Designing a nanobody against Aliidongia gamma-glutamylcyclotransferase

Target, gamma-glutamylcyclotransferase from Aliidongia: MTTPRRYFAYGSNIVARQMTHRCPAARAVGHARLDGWRFRIMTRGFATIVPDPAAHVLGVVWALTPDCETALDRYEGVARSLYLKHEIPVEGFDTLVYVASDEAPGAPKPGYLEAIIAAAVERAFAPDYVAAELLPWLAR

Starting nanobody: QVQLQESGGGLVQAGGSLRLSCAASGNIDSNWLMGWYRQAPGKEREFVAGILRRRIFYADSVKGRFTISRDNAKNTVYLQMNSLKPEDTAVYYCAAFSFGYYRSYWGQGTQVTVSS

Here is the predicted structure of the unmutated complex.
């Protein structure tokens, strides 16, 4: 295990305090852009991404230990196929991304999207991204 | 508890201006996201503008024409709408989102009608 696992977070795991709680050994690498995907709140009220060649997703790249990946797999319900593991190039590097098996749009769980938006603002994500891709979901 | 009351809607000709106001009652401070959303007939409610502390957000369709502002002394949020187009016709809703209480609050809406 000589190379850390790269993980791209676009949902609640962009919230630093939450990610530290779930994965204490994870290290933030930086912010990144994933082209060809669009942010969505799916029917269970949580974040996912769906293919969209005209869109992009902003997020945080984390370096994971094997124990961190195991913990995230449990949180994401990988064994129950709630989220599926993808390997996607993010800015030129193969990167783990969790994508929900359910792509249908829904309403966000109370407080969930607000936490993501607060973190995106604190991380200085582009205001146009927040306005176009995150804030509309607060009306659902 | 928080209550939001919109005012300032009405009928205006294309190219005209309106100023919407949202008076808030209750414990709202600058750490809440305050915003304007709108809903045209047959369409889903869409984001228009938002303000969180000093950070301001606009939908692409209104950039350069609409300005959101806040008057903390009056506990009021404003939407100045200039260069209005018929496509801006909608019910405009004020909204407040608390990160600490996991709650959203909505006004009852004010009608804006832009005639050509």
């Amino acid at each position: 295990m000589t190379t850390p696992r790269r993980y791209f977070a676009y949902g609640s795991n962009i919230v630093a305090r939450q990610m530290t709680h779930r994965c204490p050994a994870a290290r933030a690498v930086g912010h990144a852009r994933l082209d060809g995907w669009r942010f969505r709140i799916m029917t269970r009220g949580f974040a996912t991404i769906v293919p969209d060649p005209a869109a992009h997703v902003l997020g945080v790249v984390w370096a994971l230990t094997p124990d961190c990946e195991t913990a995230l797999d449990r949180y994401e319900g990988v064994a129950r196929s709630l989220y599926l593991k993808h390997e996607i190039p993010v800015e030129g590097f193969d990167t783990l991304v969790y994508v929900a098996s359910d792509e249908a749009p829904g309403a966000p769980k109370p407080g969930y999207l607000e936490a993501i938006i607060a973190a995106a603002v604190e991380r200085a994500f582009a205001p146009d991204y927040v306005a176009a891709e995150l804030l509309p979901w607060l009306a659902r | 508890q928080v209550q939001l009351q919109e005012s300032g809607g009405g009928l205006v000709q294309a190219g005209g201006s309106l100023r919407l106001s949202c008076a808030a009652s209750g414990n709202i401070d600058s750490n809440w996201l305050m915003g304007w959303y709108r809903q045209a007939p047959g369409k889903e409610r869409e984001f228009v503008a938002g303000i969180l502390r000093r950070r301001i957000f606009y939908a692409d369709s209104v950039k350069g024409r609409f300005t959101i502002s806040r008057d903390n002394a009056k506990n009021t949020v404003y939407l100045q709408m200039n260069s209005l187009k018929p496509e801006d016709t909608a019910v405009y809703y004020c909204a407040a989102f608390s990160f600490g209480y996991y709650r959203s609050y909505w006004g009852q809406g004010t009608q804006v009608t832009v005639s050509s």

The site is a largely helical surface near the target's C-terminus. Numbering is sequential along each chain, not by an antibody scheme. The binder's CDR3 meets target G111, E114, A118 and L138, while CDR2 covers target V121, P127, V130, A131 and L135. The binder's framework adds packing around target L135, P136 and A139, and salt bridges to target D128 and R140.

All structures and binding changes here are computed predictions, unconfirmed by measurement. Each mutant is made from the running best and compared with it, and only improvements carry forward.

Problem: Binder F57, in CDR2, rests against target P127, V130, A131 and L135. Make a call on F57G: keep, cut, or indifferent?

Solution: Cut; predicted binding worsens sharply. The mutant cannot be placed reliably on the target. Glycine probably leaves this hydrophobic patch uncovered and may also loosen the backbone.

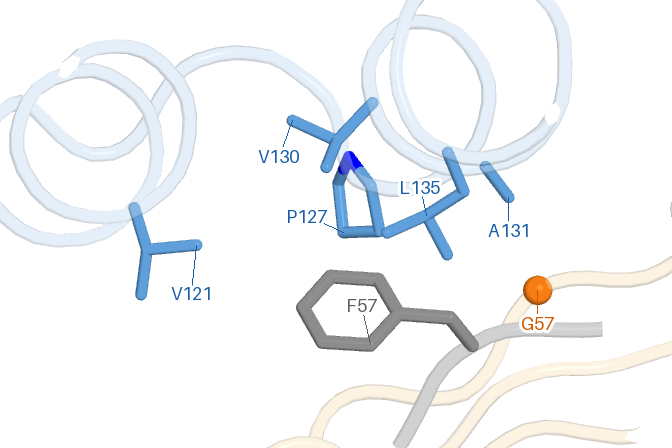
F57G near target V121, P127, V130, A131 and L135, with the old side chain gray, the new residue orange and target residues blue. Here and below, any dashes link polar atoms that lie close in one sampled model; the text goes by what most predictions agree on, which may be fewer bonds.

Problem: Binder F97, in CDR3, touches target L138. Classify the effect of F97I on predicted affinity: enhancing, neutral, or detrimental?

Solution: Strongly enhancing, and this mutant becomes the running best. I97 touches target E114 as well as L138. Binder S104 gains a hydrogen bond to target E114, and binder Y37 and W106 gain packing against target L135 and L138, respectively. Binder L52 and F99 lose their packing against target V121 and E114, respectively. The smaller, branched side chain may let its neighbors settle into a better fit.

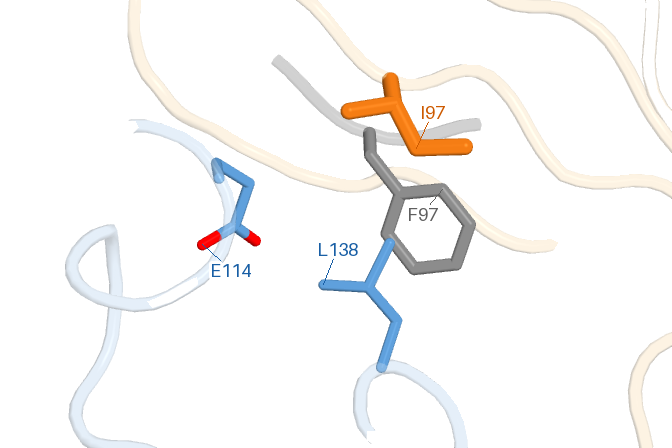
F97I beside target E114 and L138.

Problem: Binder F57 still covers target P127, V130, A131 and L135. Is predicted binding lost with F57Y?

Solution: No, it is roughly preserved, and the running best keeps F57. Tyrosine covers the same residues, suggesting that the ring does the work and the hydroxyl is tolerated.

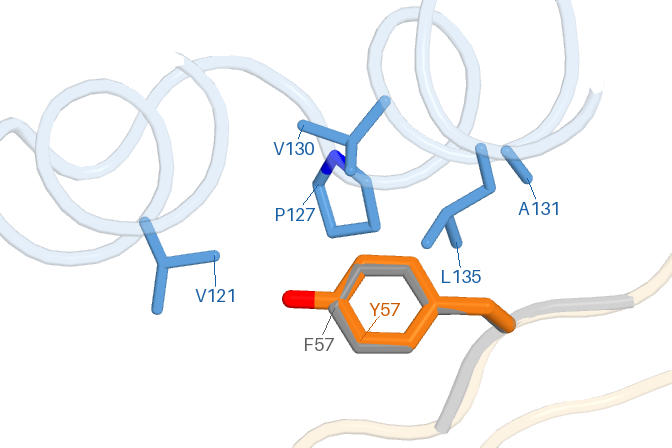
F57Y among target V121, P127, V130, A131 and L135.

Problem: In the running best, binder F99 of CDR3 lies against target I117, A118 and V121. What is your call on F99Y: keep, cut, or indifferent?

Solution: Cut; modelled binding is far worse. No dependable bound arrangement emerges. The added hydroxyl may crowd this nonpolar helix face or be buried without a hydrogen-bond partner.

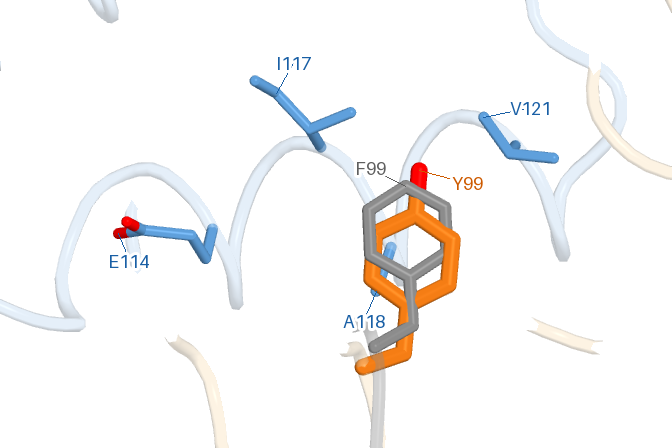
F99Y beside target E114, I117, A118 and V121.

Problem: Binder L33, in CDR1, touches target L135, and binder Y102, in CDR3, touches target G111, E114 and A115. Classify L33P with Y102T: enhancing, neutral, or detrimental?

Solution: Highly detrimental to predicted affinity. The binder's placement becomes uncertain. Proline may distort CDR1, and threonine lacks the ring's broad surface, but neither substitution can be singled out.

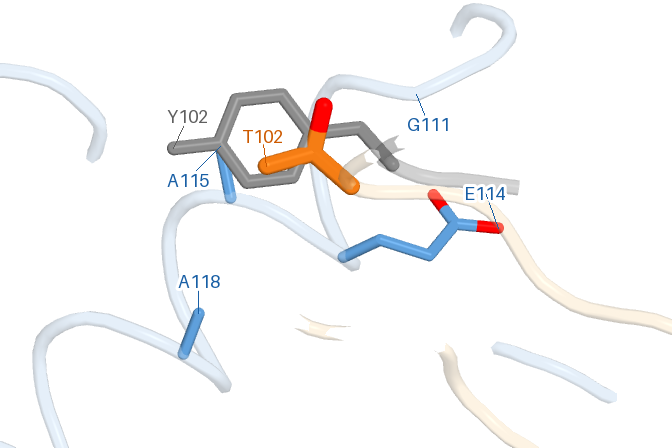
Y102T near target G111, E114, A115 and A118.

Problem: Binder L52, in CDR2, only grazes target V121, while binder Y102 spans target G111, E114 and A115. Is binding lost with L52I and Y102S?

Solution: Yes, predicted binding declines. I52 remains marginal, and S102 reaches only target G111. Reduced coverage of the helix is the likelier cause, although the pair does not isolate it.

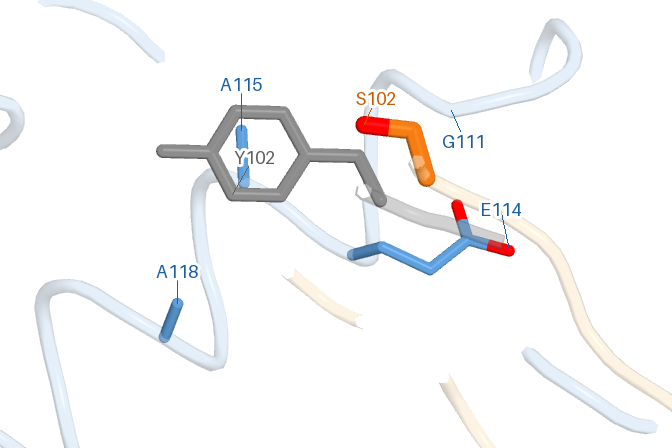
Y102S near target G111, E114, A115 and A118.

Problem: Binder S104, in CDR3, hydrogen-bonds to target E114. Make a call on S104F: keep, cut, or indifferent?

Solution: Cut; computed binding falls steeply. The modelled complex is too uncertain to read contacts from. Phenylalanine has no hydroxyl to offer the carboxylate, and its bulk probably fits poorly here.

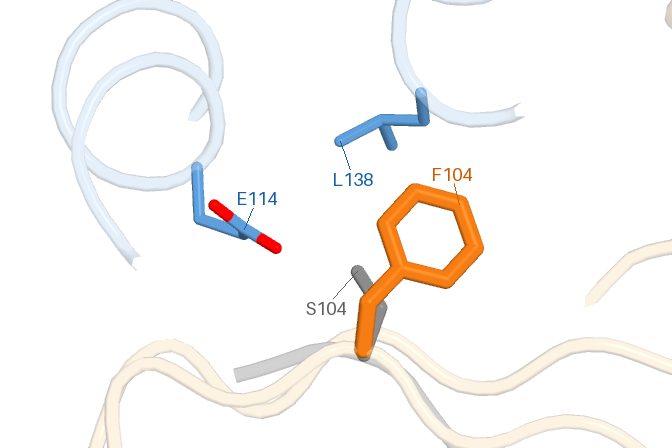
S104F, laid onto the earlier design's pose, beside target E114 and L138.

Problem: Binder R55, in CDR2, leans on target V121 and hydrogen-bonds to its backbone. Classify R55K: enhancing, neutral, or detrimental?

Solution: Detrimental to predicted affinity. K55 still touches target V121 but loses the hydrogen bond. Lysine keeps the charge, so the reach and geometry of arginine's guanidinium group seem to matter in this pose.

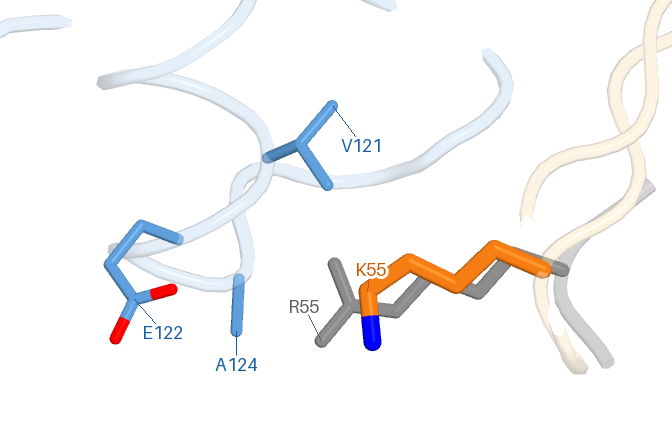
R55K near target V121, E122 and A124.

Problem: Binder L52 skims target V121, and binder F99 covers target I117, A118 and V121. Is binding lost with L52T and F99L?

Solution: No, it is predicted to improve, and both substitutions join F97I in the running best. T52 has no lasting contact, L99 touches only target A118, and binder Y102 now reaches that alanine too. Leucine may keep the patch nonpolar while making room for the tyrosine. Still, the contacts do not clearly explain the gain, and either substitution could be responsible.

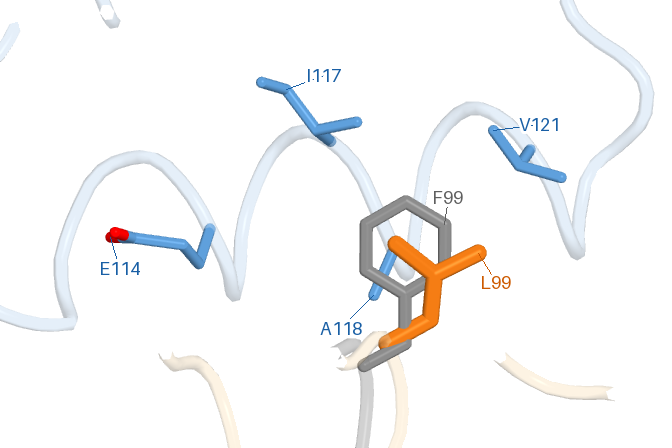
F99L beside target E114, I117, A118 and V121.

Problem: Binder L33 meets target L135, and binder Y102 lies across target G111, E114, A115 and A118. What is your call on L33G with Y102F: keep, cut, or indifferent?

Solution: Cut; predicted binding worsens. F102 keeps the tyrosine's partners, and binder S104 picks up target L138, but G33 no longer holds target L135. That lost hydrophobic contact is the likelier cause, though the missing hydroxyl may contribute.

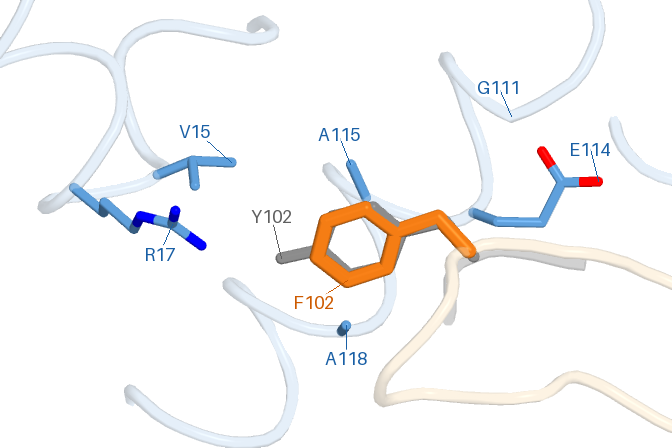
Y102F with target V15, R17, G111, E114, A115 and A118.

Problem: Binder T52 in CDR2 and S98 in CDR3 make no consistent target contact. Classify T52N with S98D: enhancing, neutral, or detrimental?

Solution: Neutral in the prediction, so neither carries forward. N52 just brushes target V121, and D98 finds no stable partner. These positions probably tolerate polar changes because they engage the target so little.

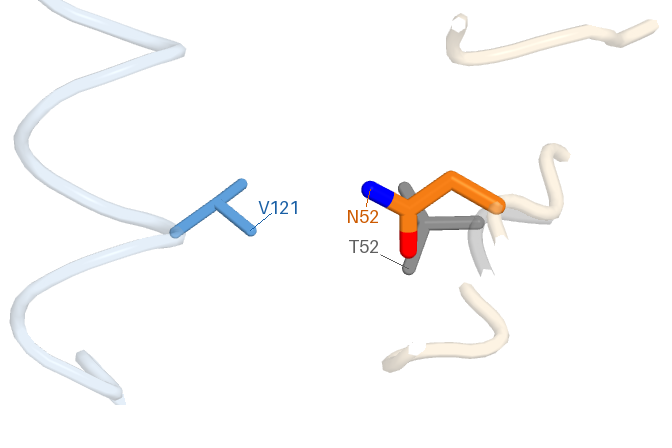
T52N near target V121.

Problem: Binder F57 now sits against target P127, V130 and L135. Is binding lost with F57H?

Solution: Yes, modelled binding declines sharply. H57 touches only target A131, and binder L33 also loses target L135. The smaller, more polar ring appears to be a poor match for this hydrophobic patch.

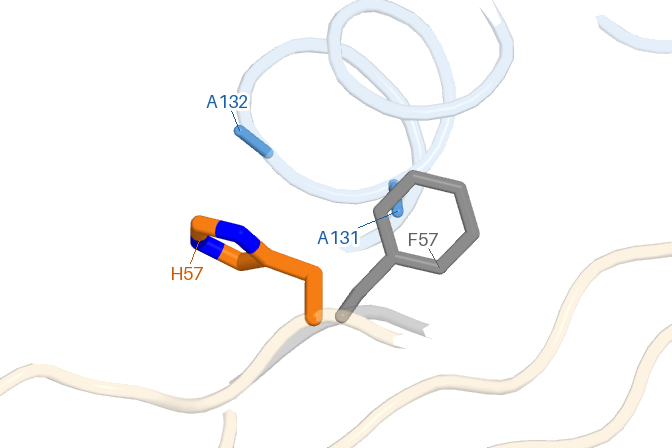
F57H near target A131 and A132, with the old binder laid onto the new pose.

Problem: Binder I56, in CDR2, grazes target P127, and binder F57 covers target P127, V130 and L135. Make a call on I56L with F57Y: keep, cut, or indifferent?

Solution: Indifferent; predicted binding is flat, and the running best stands. L56 stays peripheral, while Y57 keeps the patch and adds target A131. Both substitutions plausibly preserve the chemistry that matters.

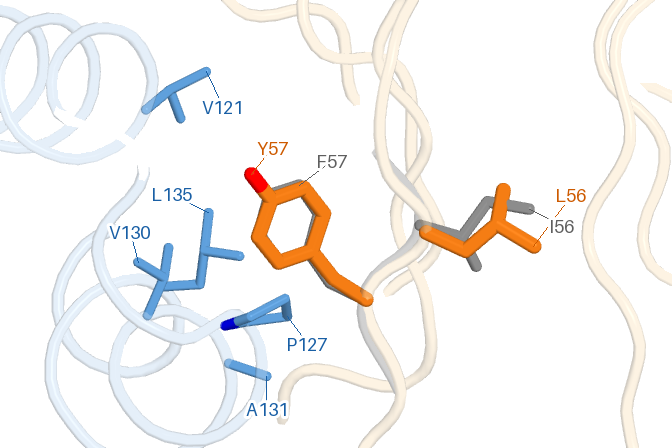
F57Y and I56L with target V121, P127, V130, A131 and L135.

Problem: Start again from binder F57 against target P127, V130 and L135. Classify F57Y alone in this running best: enhancing, neutral, or detrimental?

Solution: Neutral for computed affinity, so F57 stays. Y57 again adds target A131, which suggests that I56L is not masking a benefit in the previous mutant. An extra contact need not improve a design.

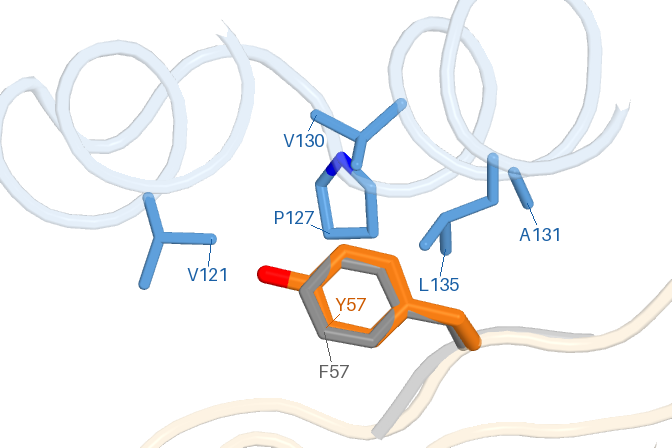
F57Y beside target V121, P127, V130, A131 and L135.

Problem: Binder F57 touches target P127, V130 and L135, and binder S104 hydrogen-bonds to target E114. Is binding lost with F57Y and S104T?

Solution: No, it is predicted to hold about level, leaving the running best unchanged. Y57 adds target A131, and T104 bonds to target E114 through both side chain and backbone. Binder W106 loses target L138, however, so gains and losses may cancel.

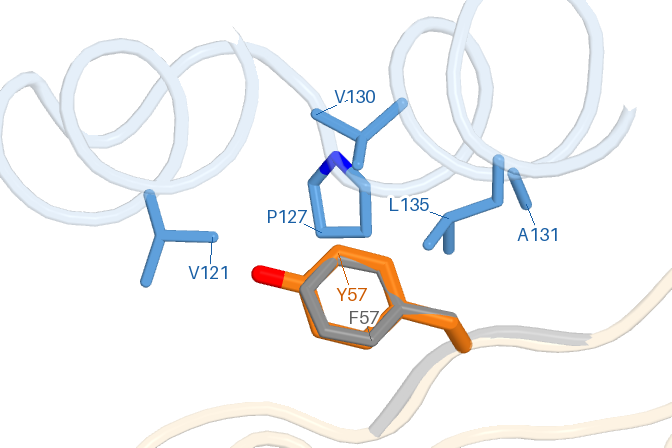
F57Y near target V121, P127, V130, A131 and L135.

Problem: Binder T52 lacks a steady partner, and binder R55 now only brushes target A124. What is your call on T52N with R55T: keep, cut, or indifferent?

Solution: Indifferent; modelled binding is flat, and neither is retained. N52 grazes target V121, T55 rests on target P127, and binder F57 gains target A131. Unlike in the R55K mutant, there is no arginine hydrogen bond to lose, which may explain the tolerance.

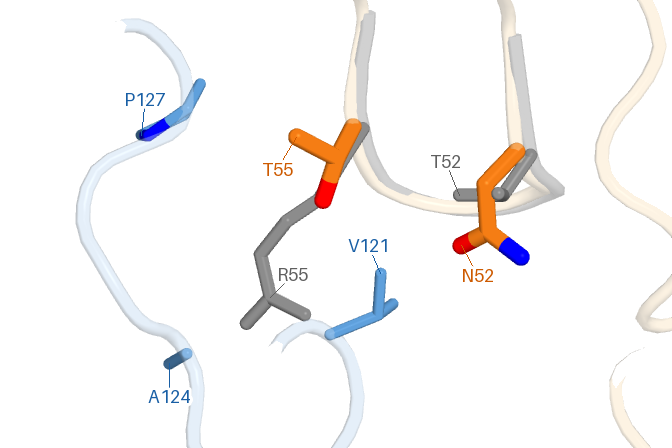
R55T and T52N with target V121, A124 and P127.

Problem: Binder L33 sits against target L135. Classify L33E: enhancing, neutral, or detrimental?

Solution: Severely detrimental to predicted affinity. No trustworthy pose is found. Glutamate probably pays a heavy price for shedding water beside a leucine that cannot balance its charge.

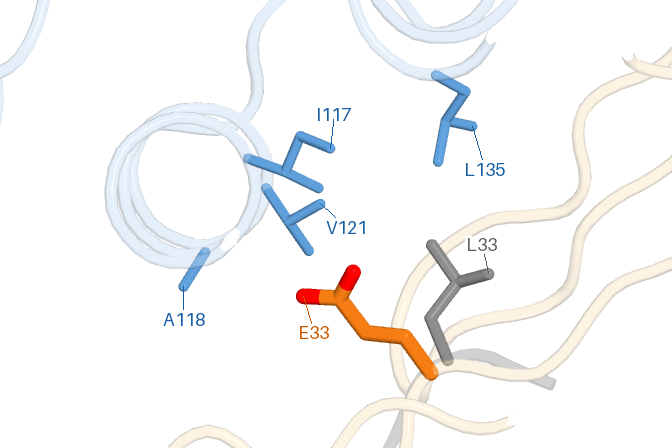
L33E, laid onto the earlier design's pose, near target I117, A118, V121 and L135.

The best design overall carries L52T, F97I and F99L. It is predicted to bind far better than the start, with a confidently modelled interface.

Final nanobody: QVQLQESGGGLVQAGGSLRLSCAASGNIDSNWLMGWYRQAPGKEREFVAGITRRRIFYADSVKGRFTISRDNAKNTVYLQMNSLKPEDTAVYYCAAISLGYYRSYWGQGTQVTVSS

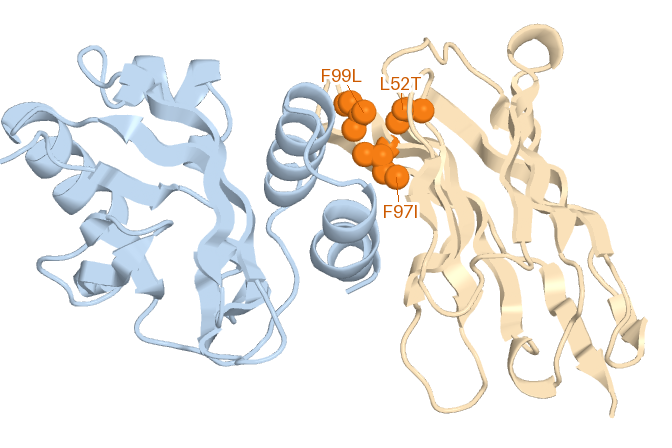
The whole final complex, with the target pale blue, the binder pale orange and the side chains that differ from the start as orange spheres.

The predictions favor hydrophobic cover around target L135. That means leucine at binder position 33 and phenylalanine or tyrosine at 57, where the ring also spans target P127 and V130. Binder framework residues Y37, R45, F47 and W106 extend the cover toward target A139, and binder K63 pairs with target D128, though no mutant tests these.

In CDR3, the predictions favor isoleucine at 97 against target E114 and L138, the clearest single gain. They also favor a nonpolar residue at 99 facing target A118, with leucine doing best when paired with binder T52. An aromatic ring at 102 and a small hydroxyl side chain at 104, bonded to target E114, complete the interface. Binder positions 52, 56 and 98 appear more permissive.

The predictions argue against glycine or histidine at binder position 57, glutamate at 33, tyrosine at 99, phenylalanine at 104, and lysine at 55 where arginine bonds to the target backbone. Proline or glycine at 33 and small polar residues at 102 also look unfavorable, though that evidence comes only from paired substitutions.